# Shaping a minibinder for a plasmid maintenance killer protein

How does a small protein grip a surface where greasy side chains lie among charged and polar ones? Covering the first kind is useful, but burying the second without a partner is costly. That is the problem posed by this site on the plasmid maintenance system killer protein from Actinomycetes. Every structure and binding outcome here is a computed prediction, with no affinity measurement behind it.

Target sequence: MIQSFGARETEELFVRGYARRWHPQLCVAATRKLSILDAASSMQDLAAIQSLRLEKLAGKREGTWSIRVNKQWRIVFQWGIDGPEGVELSDYHA

Starting binder, 89 residues: QLSEEQILEALRRNVKLFPLILDDEESDKELVRFAADVTVKYMKGVQELGYDISDYIKEIEEAAEKLDREELKNLVYEILKEHKEVLEQ

In silico complex, binder last:
């Protein structure tokens, strides 16, 4: 299960299924992917789902991963001891 | 360790999510099987807590093996219909 969020707006989106920051279509798609992430028991679960496009991010935070929401958006996170941590909806090209 | 409320909320989320996955043309076979496995997991969890929830587990498992999206959708809607009091919170 998701243990923490990297942004308050992402937490609002997961809990409520919508947030004013994002268009309704993005809220629906992202909430779907957040629910999949919440349900995963391991990185192997995520890696087995080709359509998630699980990807290790280059850069500043060791162990940061992403799954695809659509061509413009992804969910970034770390896999902690008890599950996904620092979960955040992020612009793919940011 | 998940609480009773967390298990119930997880089942509610997953039974509402599953039809949306099934209707999405971009959902691959691995995602459909994952969603079925998670739904079964939380159905078993709710039954172990003593809730009277329908026993569609074997039917979901069989339909998921066949990737029978229509049967899976029918099963999930039957579960939602029969157990509104538990699943509609």
């Amino acid at each position: 299960m998701i243990q923490s969020f990297g942004a308050r707006e992402t937490e609002e989106l997961f809990v409520r299924g919508y947030a004013r920051r994002w268009h309704p279509q993005l809220c629906v798609a992202a909430t779907r992917k957040l629910s999949i992430l919440d349900a995963a028991s391991s990185m192997q679960d995520l890696a087995a789902i080709q359509s998630l496009r699980l990807e290790k991010l280059a850069g500043k935070r060791e162990g940061t991963w992403s799954i695809r929401v659509n061509k413009q958006w992804r969910i970034v996170f770390q896999w902690g001891i008890d599950g996904p941590e620092g979960v955040e909806l992020s612009d793919y090209h940011a | 360790q998940l609480s009773e409320e967390q298990i119930l909320e997880a089942l509610r989320r997953n039974v509402k999510l599953f039809p949306l996955i099934l209707d999405d043309e971009e959902s691959d076979k691995e995602l459909v099987r994952f969603a079925a496995d998670v739904t079964v997991k939380y159905m078993k969890g709710v039954q172990e807590l003593g809730y009277d929830i329908s026993d569609y587990i074997k039917e979901i498992e069989e339909a998921a093996e066949k990737l029978d999206r229509e049967e899976l959708k029918n099963l999930v809607y039957e579960i939602l219909k029969e157990h509104k009091e538990v699943l509609e919170q």

Each mutant is made from the best design so far, called the template, and compared with it. Residues belong to the binder unless identified as the target's.

## Helix 1 and the loop after it

What does N14M do, where the helix 1 asparagine only grazes the target's A39? The mutant is predicted to bind better and becomes the template. Methionine touches that alanine just as lightly, so the contacts do not explain the gain.

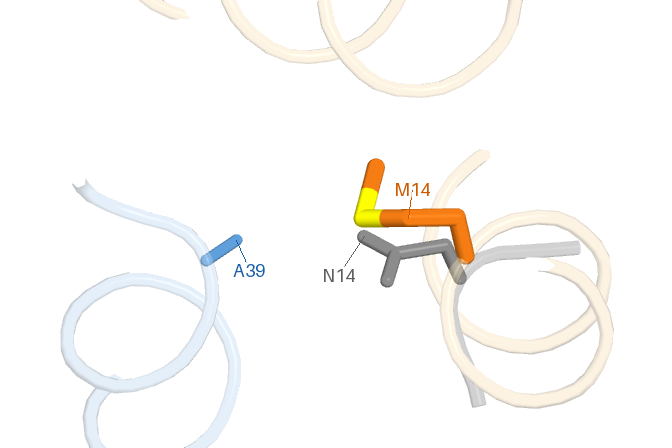
N14M beside the target's A39, with the old side chain gray, the new one orange and target residues blue, as in all the close-ups. Here and below, any dashes link polar atoms that lie close in one sampled model; the discussion ignores those that don't recur across predictions.

What about L20D with D28E? L20 in helix 1 brushes the target's R32, while D28 in the loop rests on the target's S51 and hydrogen-bonds to it and to the backbone of Q50 and S51. Predicted binding improves, and both substitutions enter the template. D20 forms a salt bridge with the target's R32, and the longer E28 keeps the hydrogen bonds while packing on the target's I49 and Q50. Either could account for the gain, which comes even though R13 loses its salt bridge to the target's D38.

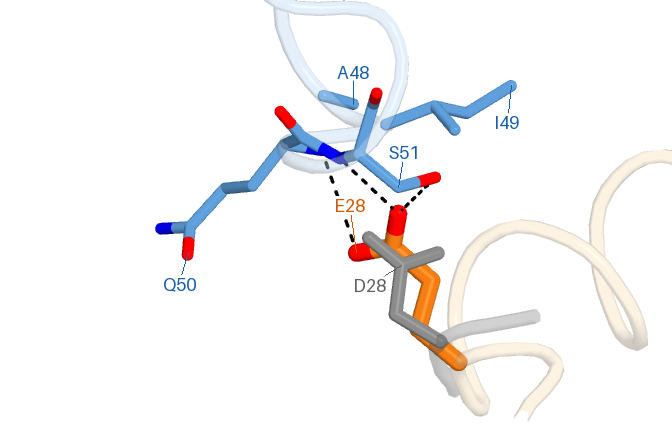
D28E with the target's A48, I49, Q50 and S51.

## The leucines and helix 2

How do L17I and L31K fare together, when L17 in helix 1 lies against the target's S35 and I36, and L31 in helix 2 against its I36 and I49? This mutant is predicted to bind far worse, and the template stands. No reliable binding pose emerges. A lysine charge between two isoleucines is a plausible cause, though the changed branching at position 17 may also matter.

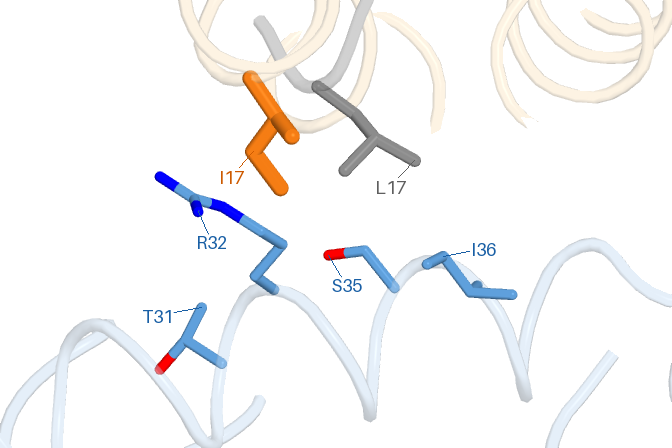
L17I with the target's T31, R32, S35 and I36.

And L31F alone, which puts a ring where leucine meets the target's I36 and I49? Again the prediction is far worse binding, with no dependable pose, so leucine stays. Being hydrophobic is apparently not enough here, and the space probably suits leucine's size and shape.

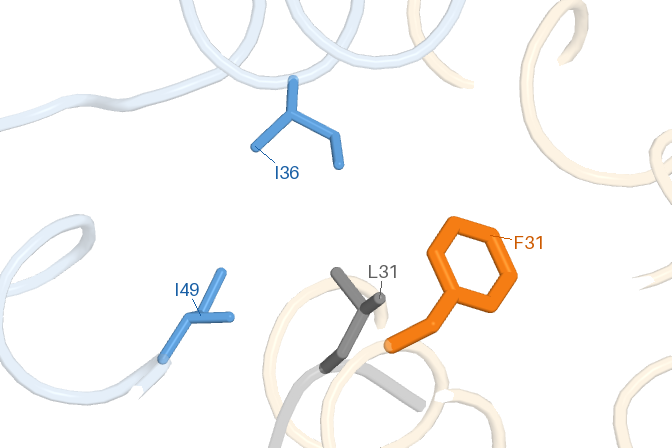
L31F with the target's I36 and I49.

What follows from E30D, shortening a helix 2 glutamate that skims the target's A48 and I49? The mutant is predicted to bind worse and is dropped. Aspartate makes the same faint contacts, so the interface offers no clear reason. Its weaker tendency to form helices may contribute.

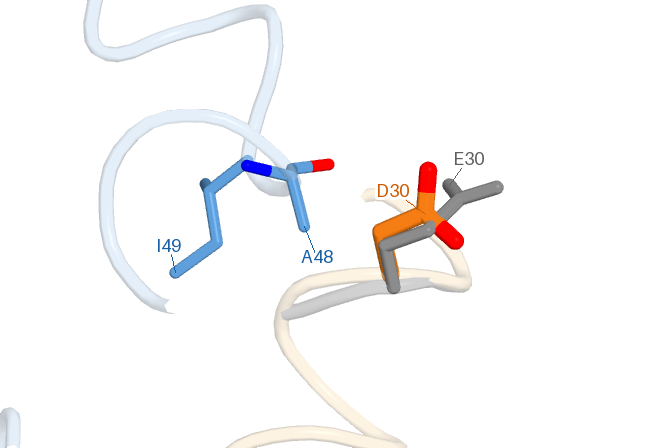
E30D with the target's A48 and I49.

## The outer helices and the start of helix 1

What happens with E71R and E78N, at helix 4 positions that make no lasting contact with the target? Predicted binding is about the same, and the template is kept. The new residues do not engage the target either, which probably explains why the shift in charge matters so little.

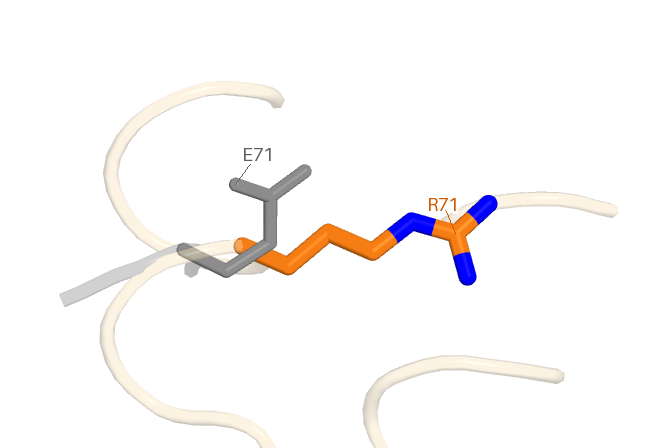
E71R, with no target residue near enough to be drawn.

What of A10Q with E59A, where A10 in helix 1 just reaches the target's M1 and E59 in helix 3 has no steady partner? The pair is predicted to bind better, and both are carried forward. Glutamine packs on the target's M1 and hydrogen-bonds to its D38, while A59 stays out of contact. That makes Q10 the likelier contributor, although neither substitution is tested alone.

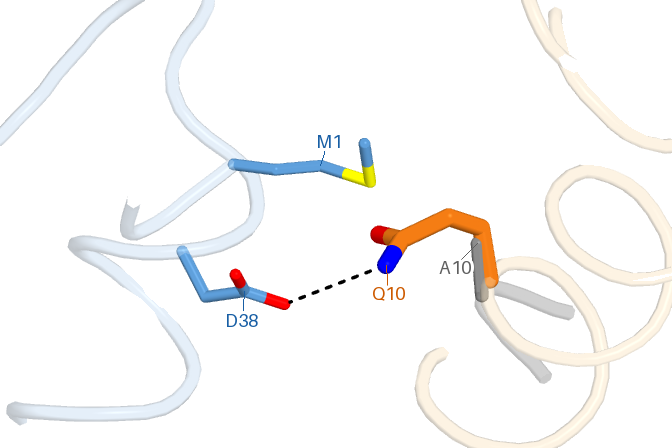
A10Q with the target's M1 and D38.

How does the template respond to Q6Y with Q10L? In helix 1, Q6 lightly touches the target's M1, and Q10 holds both M1 and D38 of the target. The mutant is predicted to bind far worse and is set aside. Neither new residue keeps a steady contact, and leucine cannot supply glutamine's hydrogen bond. L2 also leaves the target's M1, R13 leaves its F14, and D20 loses the salt bridge to its R32, so the disturbance seems to run along the helix.

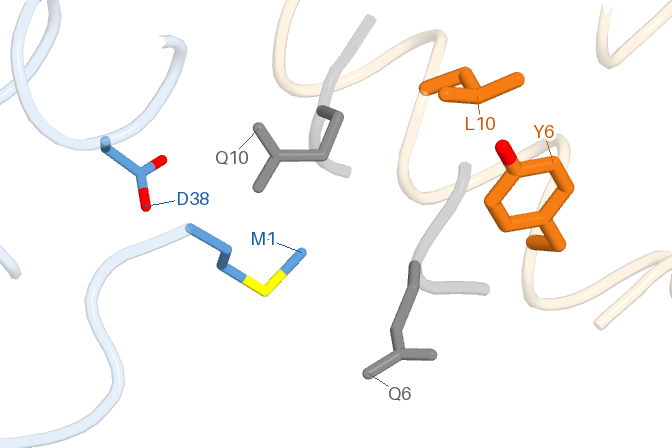
Q10L and Q6Y with the target's M1 and D38.

## Helix 2 and its partners in helix 1

What does F34G do, removing a helix 2 ring that covers the target's A39, A40, D45 and I49? Far worse binding is predicted, and F34 is retained. The mutant has no convincing pose. Glycine presumably leaves that patch uncovered and may loosen the helix too.

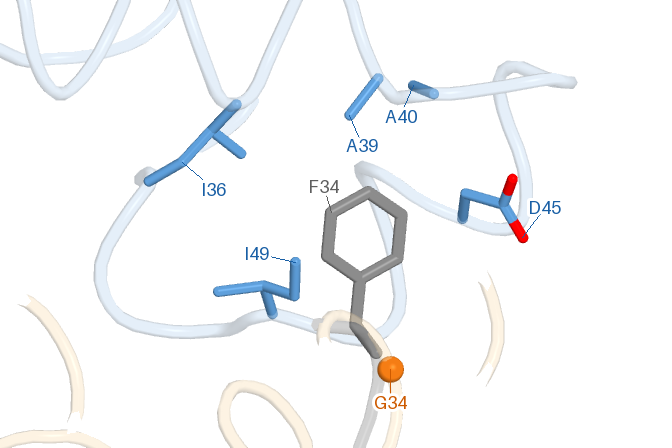
F34G, laid onto the template's pose, with the target's I36, A39, A40, D45 and I49.

What about Q10N with L31W, shortening the residue that meets the target's M1 and D38 while enlarging the one against its I36 and I49? This pair is also predicted to bind far worse and is discarded. No trustworthy pose is found. Given the result for L31F, an oversized ring is a likely cause, but the shorter reach of asparagine could add to it.

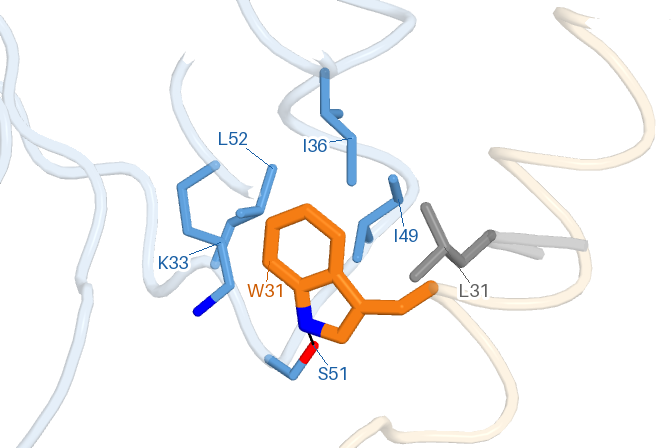
L31W with the target's K33, I36, I49, S51 and L52.

How do D20G and F34L behave together? D20 holds the target's R32 through a salt bridge and a backbone hydrogen bond, and F34 spans the target's A39, A40, D45 and I49. The mutant is predicted to bind far worse, leaving the template unchanged. The binder shifts on the target: G20 hardly reaches the target's R32, D24 loses its own salt bridge to that arginine, and L34 packs only on the target's D45. Lost charge pairing and lost coverage may both count.

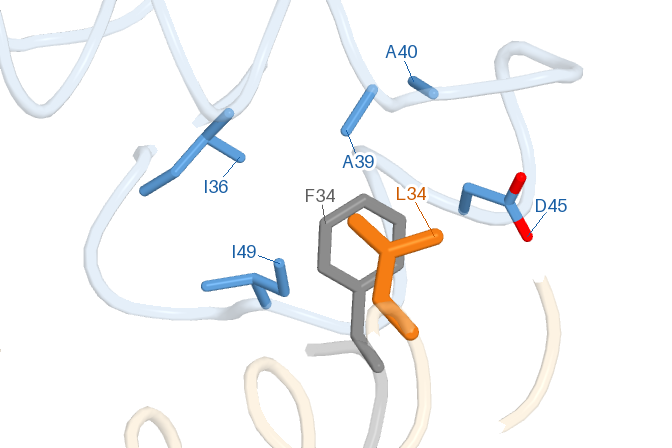
F34L with the target's I36, A39, A40, D45 and I49.

## The target-facing side of helix 1

What does L17T change, where leucine sits against the target's S35 and I36? It is predicted to bind worse and is not adopted. Threonine packs on the target's R32 and S35 but misses I36, and D20 loses its salt bridge. A short, polar side chain probably cannot reach and cover the isoleucine as leucine does.

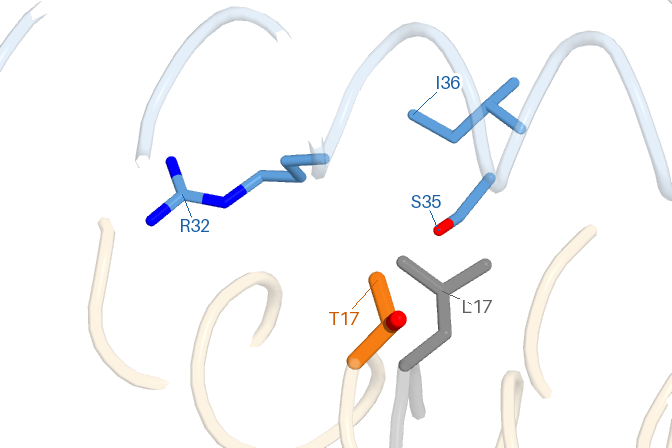
L17T with the target's R32, S35 and I36.

What comes of R13F with D24W, when R13 lies on the target's F14 and the loop residue D24 pairs with its R32? Binding is predicted to be far worse, so both charged residues remain. F13 moves onto the target's S35, D38 and A39, and W24 packs on its R32 and I36 without a salt bridge. Meanwhile L2, Q10 and L17 lose contacts. Rings against charged groups seem a poor trade, though the blame cannot be divided.

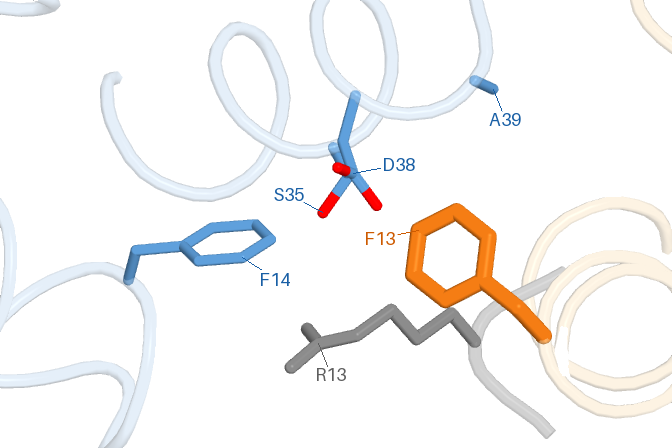
R13F with the target's F14, S35, D38 and A39.

## Around the target's A39

What is the effect of I21W with F34W? I21 in helix 1 is in slight contact with the target's R32, and F34 covers its A39, A40, D45 and I49. The mutant is predicted to bind far worse and is rejected. Yet W21 packs on the target's R32, S35 and I36 and hydrogen-bonds to S35, while W34 adds the target's I36 to the ring's partners. The extra bulk may displace helix 1, since L2 loses the target's M1, Q10 its bond to the target's D38, and L17 the target's I36.

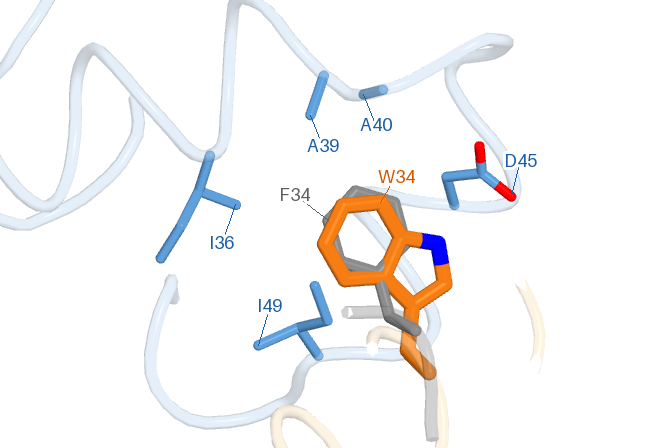
F34W with the target's I36, A39, A40, D45 and I49.

What does V38A do to the helix 2 valine that rests on the target's A39? Predicted binding hardly changes, and the template keeps valine. Alanine only grazes the target's A39, suggesting that this packing contributes little. Q10 also loses its contacts, perhaps offset by new packing of L17 and D20 on the target's R32.

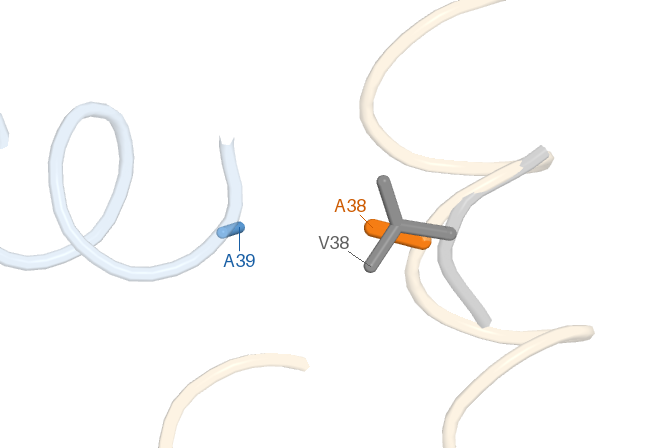
V38A with the target's A39.

And V38I, a larger side chain in place of the same valine on the target's A39? It is predicted to bind worse, so V38 stays. Isoleucine finds no new partner, and E28 loses a hydrogen bond to the target's S51. Since alanine is tolerated, there may simply be little room beyond valine.

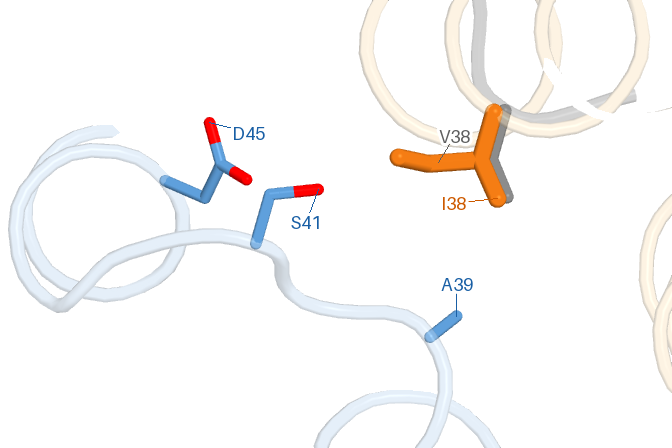
V38I with the target's A39, S41 and D45.

## The interface as a whole

The best design carries A10Q, N14M, L20D, D28E and E59A. It has a confidently modelled interface and is predicted to bind far better than the starting binder.

Final sequence: QLSEEQILEQLRRMVKLFPDILDDEESEKELVRFAADVTVKYMKGVQELGYDISDYIKAIEEAAEKLDREELKNLVYEILKEHKEVLEQ

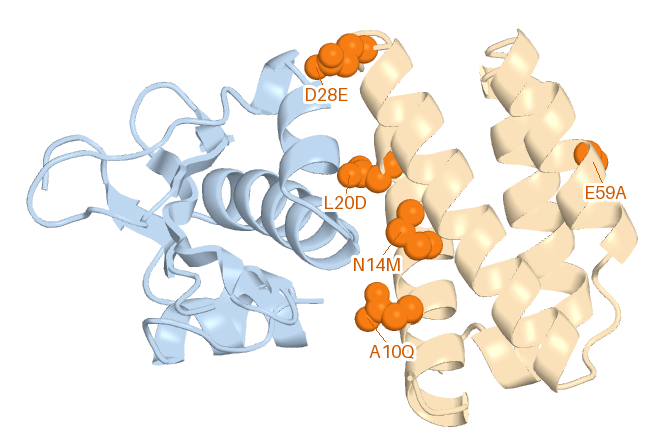
The final complex, with the target pale blue, the binder pale orange and the side chains that differ from the start as orange spheres.

What, then, does this target want? The predictions favor a closely fitted hydrophobic center: leucine at 17 against the target's S35 and I36, leucine at 31 against its I36 and I49, and phenylalanine at 34 over its A39, A40, D45 and I49. Around that center they favor aspartates at 20 and 24 for the target's R32, glutamate at 28 for its Q50 and S51, and glutamine at 10 for its M1 and D38, although these are only ever changed in combination. L2, R13, S27 and K41 complete the rim, meeting the target's M1, F14, R32 and S41 respectively.

The predictions also prefer methionine to asparagine at 14, glutamate to aspartate at 30, and nothing larger than valine at 38. They argue against rings or charge at 31, shrinking 17 or 34, and crowding the interface with large aromatics, even where these add contacts.